User: What is the target, and where does the binder sit?

Advisor: It is InsE, a transposase of insertion sequence IS3A. The two-helix minibinder lies along its C-terminal helix. Structures and outcomes here are all computed, with nothing measured.

User: The target is MTKTVSTSKKPRKQHSPEFRSEALKLAERIGVTAAARELSLYESQLYNWRSKQQNQQTSSERELEMSTEIARLKRQLAERDEELAILQKAATYFAKRLK
The starting binder is SLEGMSPGERERYLAARRIRRNTAFMERMAAMMLDIGEAYARGESPASVRRRVRALAELLAEIDRAQAQ

Modelled complex:
């Protein structure tokens, strides 16, 4: 005796990150409507995934920019600290020599 | 304002502020050293030159205190 499980009209790919990425690539090529039809997804799912991807990319870009700027400023601060220390020593010797 | 800044924004702000402060210290020291050198070259009195050197020593003490923070 066989137990038959009805296949859903929509695929059950678990919507892994890899599947969502490929689905969005397809939508870029043939459009959201056609991609949803081919993958048996709702257009709303693809639009939601696109929106989430765009937000994540924007947030990641901001984080990278902030991290890069902080690294630049830290290098600049180290250079400034070294220059200040050198000038302090020079000024100290200058002041002592003129006493 | 510092209120509401993320940790990264605060780190950026503090680094920039310290760069500005140290640059100002360097500019003040350089200006005082040039002024002393010019006064000496003009042949100003020893008391006048010593007064300027004392002002530079006071600035050096200020910088030491600021750098200890």
């Amino acid at each position: 005796m066989t137990k038959t499980v009805s296949t859903s009209k929509k695929p059950r790919k678990q919507h892994s990150p890899e599947f969502r990425s490929e689905a969005l690539k397809l939508a870029e090529r043939i459009g959201v409507t056609a991609a949803a039809r081919e993958l048996s997804l709702y257009e709303s799912q693809l639009y939601n995934w696109r929106s989430k991807q765009q937000n994540q990319q924007t947030s990641s870009e901001r984080e990278l920019e902030m991290s890069t700027e902080i690294a630049r400023l830290k290098r600049q601060l180290a250079e400034r600290d070294e220059e200040l220390a050198i000038l302090q020593k020079a000024a100290t010797y200058f002041a002592k020599r003129l006493k | 304002s510092l209120e509401g800044m993320s940790p990264g924004e605060r780190e950026r702000y503090l680094a920039a502020r310290r760069i500005r402060r140290n640059t100002a210290f360097m500019e003040r020291m350089a200006a005082m050293m040039l002024d002393i050198g010019e006064a000496y070259a003009r042949g100003e009195s020893p008391a006048s030159v010593r007064r300027r050197v004392r002002a530079l020593a006071e600035l050096l003490a200020e910088i030491d205190r600021a750098q200890a923070q």

The first step is G8V+I63T. Binder Gly8 grazes target Met66 and Ile70, while Ile63 rests on target Leu84 and Gln88. Would predicted binding be unaffected?

Advisor: No, it is predicted to drop. Val8 meets Met66, Thr63 keeps both partners, and binder Arg12 shifts from target Leu73 to Ile70. Polar threonine may suit Leu84 less, though either mutation could be responsible.

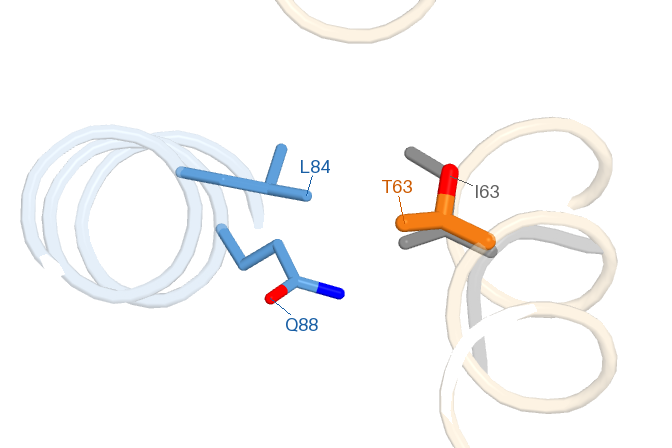
I63T by target Leu84 and Gln88, with the old side chain gray, the new one orange and target residues blue. Dashes in these pictures mark polar contacts in a single prediction; only those that persist from model to model count as bonds in the text.

User: Binder Met29 lies against target Leu87 and Gln88. Would M29L lose grip?

Advisor: No, its modelled grip tightens, making it the baseline. Leu29 keeps both contacts, while binder Phe25 gains target Leu84 and binder Tyr40 gains target Leu98. The less flexible leucine may seat the helix better.

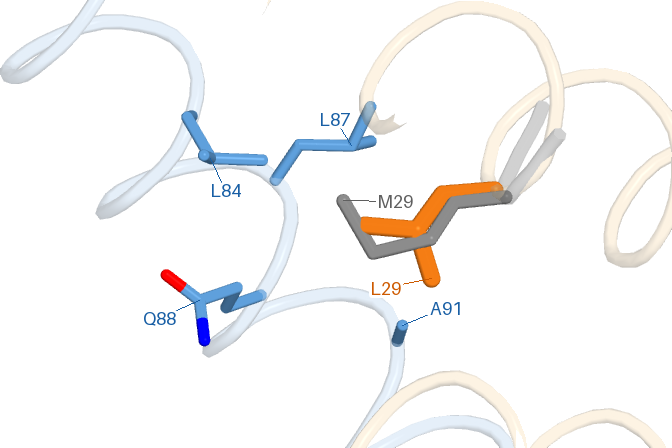
M29L with target Leu84, Leu87, Gln88 and Ala91.

User: Binder Glu9 skims target Met66; Glu11 touches target Ile70 and salt-bridges Lys74. After E9L+E11Q, is binding more or less avid?

Advisor: Much less avid, by prediction. Leu9 still only skims Met66, and Gln11 keeps Ile70 but loses Lys74. The missing charge pair may contribute, but it isn't isolated.

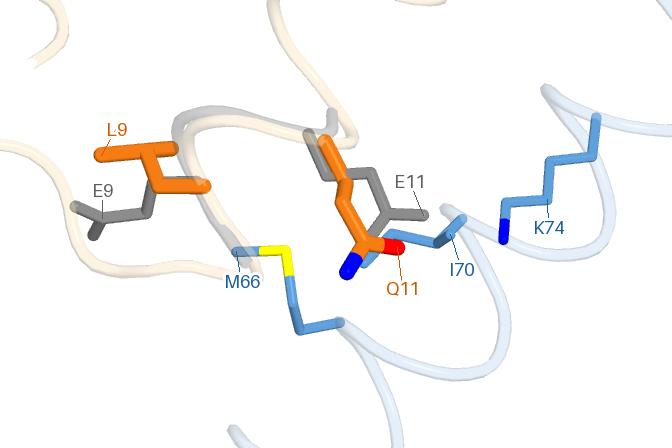
E9L+E11Q with target Met66, Ile70 and Lys74.

User: Binder Ile19 contacts target Leu73, Gln76 and Leu77; Arg51 has no lasting partner. Would I19V+R51E be expected to raise or lower binding?

Advisor: Lower it, substantially. Val19 loses Leu73, although binder Ala16 picks it up and Glu9 settles on target Met66. Glu51 has no lasting partner either. Valine may underfill this hydrophobic patch, or the charge reversal may act indirectly.

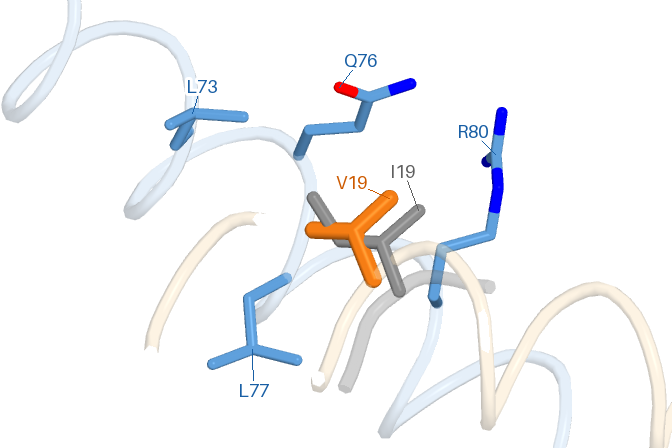
I19V with target Leu73, Gln76, Leu77 and Arg80.

User: Binder Arg12 lies across target Met66, Glu69 and Leu73, and Leu56 meets target Ala91. Claim: R12D+L56S beats the baseline. Agree?

Advisor: Disagree; it is predicted to bind far worse, with no reliable placement. Aspartate could repel Glu69, and serine removes hydrophobic bulk, so both are suspects.

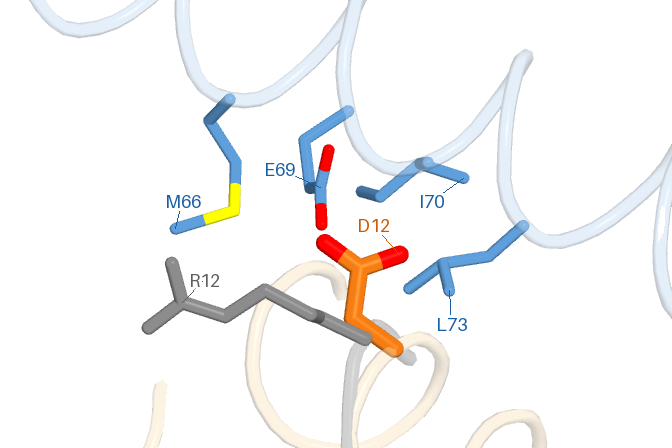
R12D overlaid on the earlier design's pose, with target Met66, Glu69, Ile70 and Leu73.

User: Binder Ala30 just reaches target Leu87, and Pro46 makes no stable target contact. Would A30L+P46E leave binding unaffected?

Advisor: No, computed binding rises, and both mutations join the baseline. Leu30 still only brushes Leu87 and Glu46 finds no partner, so contacts don't explain it. Both replacements favor helices, which might steady the binder.

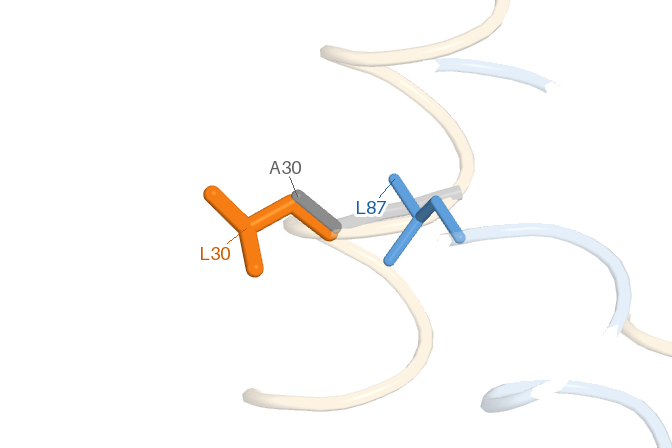
A30L beside target Leu87.

User: Binder Leu29 rests on target Leu87 and Gln88, and Val53 on target Ala95 and Leu98. Would L29F+V53L lose grip?

Advisor: Yes, its predicted grip loosens sharply, leaving no trustworthy pose. Both side chains grow, and either might crowd the closely fitted helices.

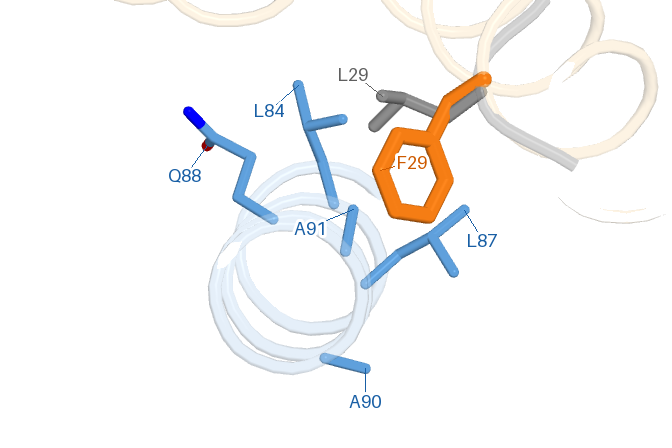
L29F overlaid on the earlier design's pose, with target Leu84, Leu87, Gln88, Ala90 and Ala91.

User: Binder Arg12 still spans target Met66, Glu69 and Leu73. After R12M alone, is binding more or less avid?

Advisor: Far less avid in the model. Met12 keeps those partners and adds target Ile70, while binder Tyr40 loses target Leu98. Arginine's positive charge near Glu69 probably offers something that hydrophobic contact can't replace.

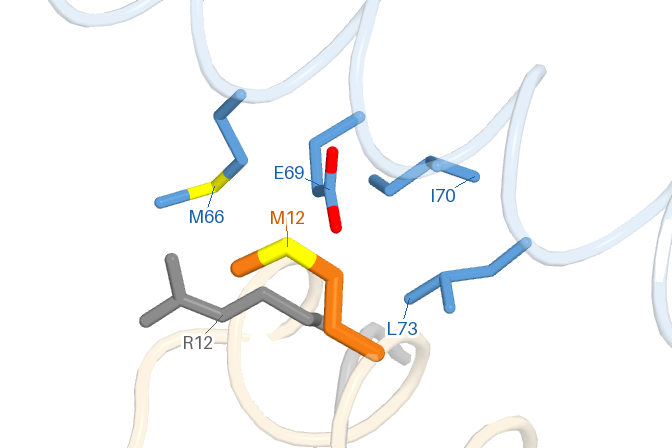
R12M with target Met66, Glu69, Ile70 and Leu73.

User: Binder Glu11 meets target Ile70 and Lys74, and Ile36 meets target Phe94. Would E11Q+I36K be expected to raise or lower binding?

Advisor: Neither, most likely, and the baseline stays. Gln11 again keeps only Ile70, while Lys36 stretches across Phe94 and target Leu98. Either the Lys74 salt bridge is dispensable or the added contact offsets its loss.

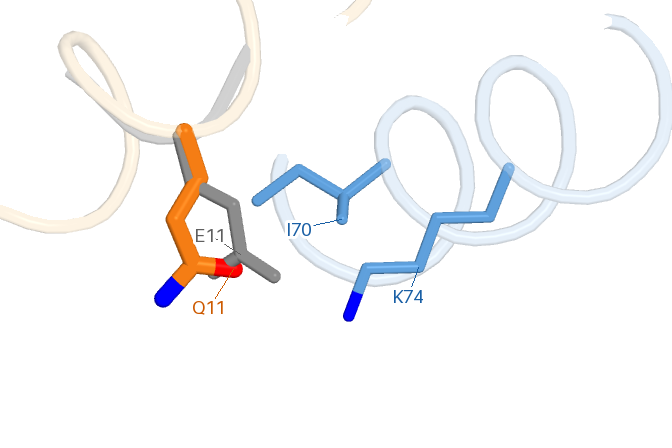
E11Q with target Ile70 and Lys74.

User: Binder Ile19 sits on target Leu73, Gln76 and Leu77, and Met33 on target Ala91 and Phe94. Claim: I19F+M33H binds better. Agree?

Advisor: Disagree; predicted binding is much worse, and no dependable pose emerges. Phenylalanine may be too bulky, or histidine too polar for its hydrophobic neighbors.

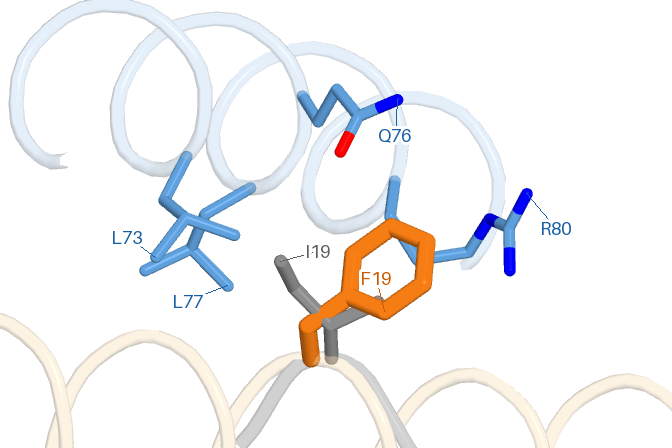
I19F with target Leu73, Gln76, Leu77 and Arg80.

User: Binder Met26 contacts target Glu83, Leu84 and Leu87, and Tyr40 contacts target Leu98. Would M26Q+Y40K leave binding unaffected?

Advisor: Yes, essentially, as modelled, so neither is kept. Gln26 retains both leucines and hydrogen-bonds to Glu83 and the backbone of target Arg80, perhaps repaying the cost of burying a polar group. Lys40 keeps Leu98.

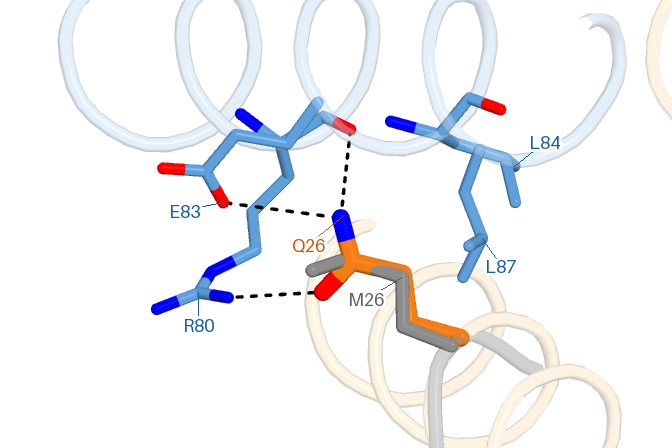
M26Q with target Arg80, Glu83, Leu84 and Leu87.

User: Binder Glu9 rests against target Met66. Would E9M lose grip?

Advisor: No, its predicted grip is about the same, and Glu9 stays. Met9 only grazes Met66, suggesting a peripheral position with little to gain from hydrophobicity.

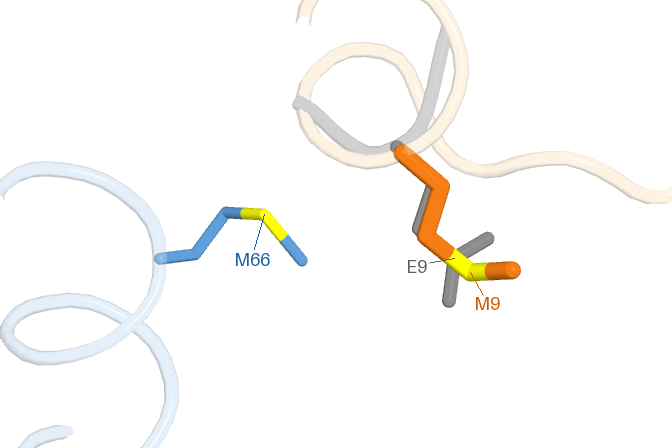
E9M beside target Met66.

User: Binder Ile36 leans on target Phe94. After I36L, is binding more or less avid?

Advisor: Neither, the prediction suggests, so the baseline holds. Leu36 trades Phe94 for target Leu98. Binder Met33 adds target Leu87 and Ala90, and binder Val53 adds target Lys99, apparently rearranging the fit without improving it.

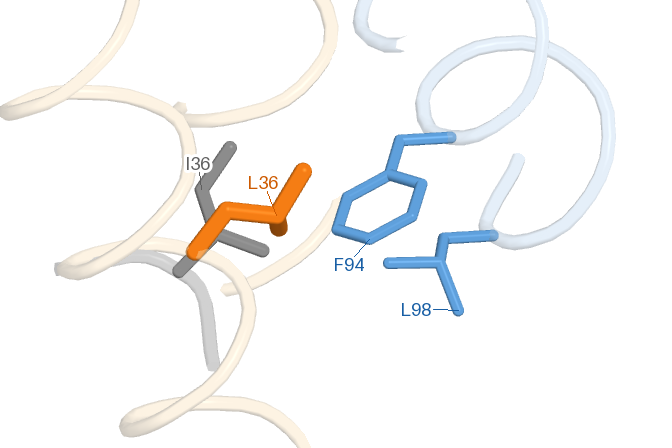
I36L with target Phe94 and Leu98.

User: Binder Met26 covers target Glu83, Leu84 and Leu87, while Gln67 brushes target Asp81 and Leu84. Would M26L+Q67N be expected to raise or lower binding?

Advisor: Lower it, most likely. Leu26 keeps its partners, Asn67 only brushes target Gln88, and binder Leu29 loses Gln88. Branching at 26 or shorter reach at 67 may disturb the fit.

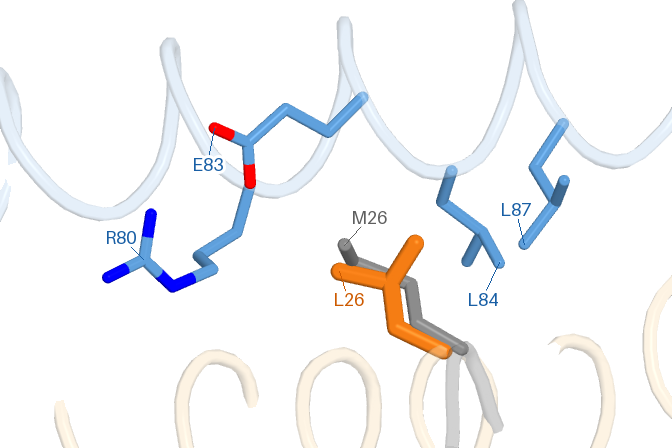
M26L with target Arg80, Glu83, Leu84 and Leu87.

User: Binder Glu9 touches target Met66, and Tyr40 touches target Leu98. Claim: E9R+Y40V binds better. Agree?

Advisor: Disagree; it is predicted to be about equal and isn't adopted. Arg9 skims Met66 and Val40 loses Leu98, so both contacts may matter little.

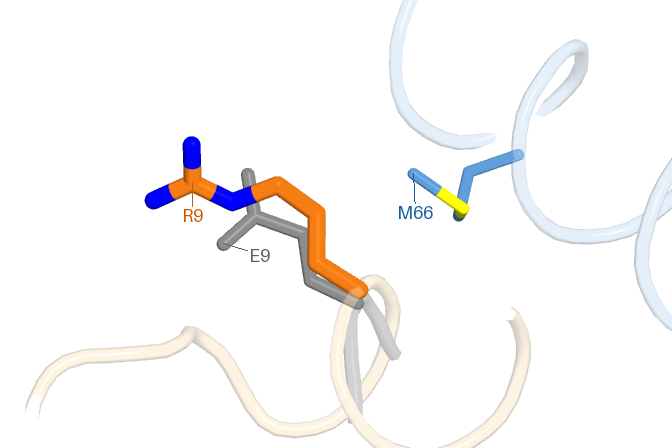
E9R beside target Met66.

User: Binder Gly37 lightly touches target Phe94. Would G37A leave binding unaffected?

Advisor: Yes, computed binding is essentially level, and Gly37 stays. Ala37 has no persistent target contact, so its methyl probably adds nothing to the interface.

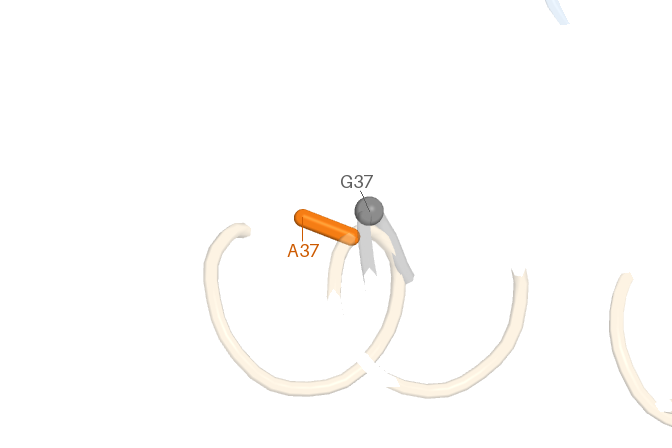
G37A, with no target residue near enough to draw.

User: Binder Tyr40 lies on target Leu98, and Ala57 has no regular partner. Would Y40K+A57E lose grip?

Advisor: No, its predicted grip tightens, and it becomes the baseline. Lys40 keeps Leu98, Glu57 salt-bridges target Lys99, and binder Leu56 gains target Phe94. The new charge pair is a plausible cause, since Y40K brought no gain alongside M26Q, but A57E never appears alone.

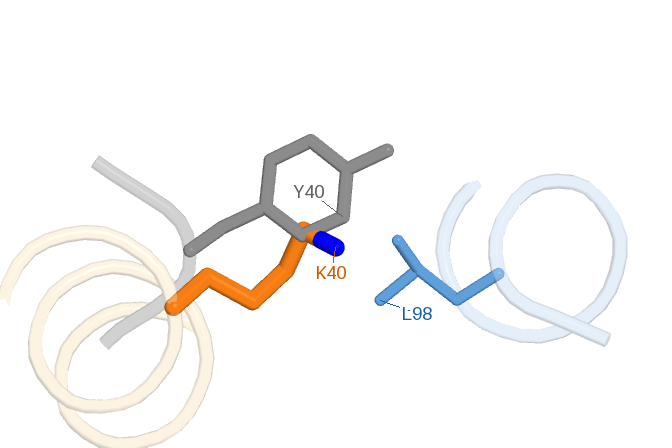
Y40K beside target Leu98.

User: Which design is best overall?

Advisor: The one carrying M29L+A30L+Y40K+P46E+A57E, predicted to bind far better than the start, with a confidently modelled interface.

Its sequence is SLEGMSPGERERYLAARRIRRNTAFMERLLAMMLDIGEAKARGESEASVRRRVRALEELLAEIDRAQAQ

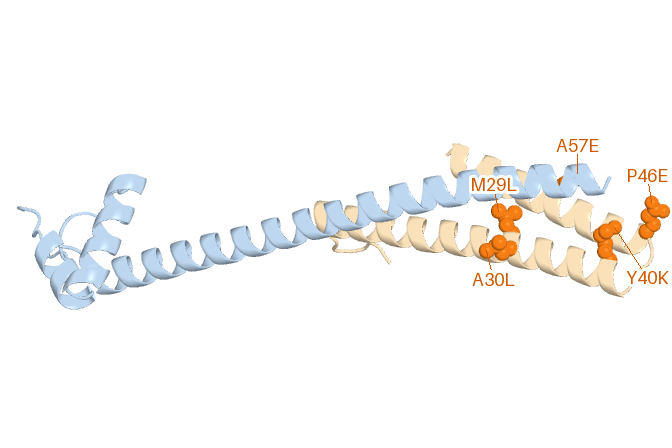
The final complex, with the target pale blue, the binder pale orange and side chains differing from the start as orange spheres.

User: What does this target want from a binder?

Advisor: The predictions favor closely fitted hydrophobic side chains along its helix: binder Ile19 on target Leu73 and Leu77, Met26, Leu29 and Ile63 around target Leu84 and Leu87, and Met33, Val53 and Leu56 around target Ala91 to Leu98. Leucine at 29 is the only gain isolated by a single mutation.

They also favor complementary charges, most clearly binder Arg12 near target Glu69 and plausibly binder Glu57 against target Lys99. Binder Arg18, Asn22 and Gln67 pair with target Asp81, and binder Asp64 with target Gln88, though their individual worth is unknown. Binder positions 9, 36, 37 and 40 appear fairly tolerant.

The predictions argue against removing the positive charge at binder position 12. More tentatively, because these come from paired mutations, avoid resizing 19, enlarging 29 or 53, shortening 67, and putting polar side chains at 33, 56 or 63.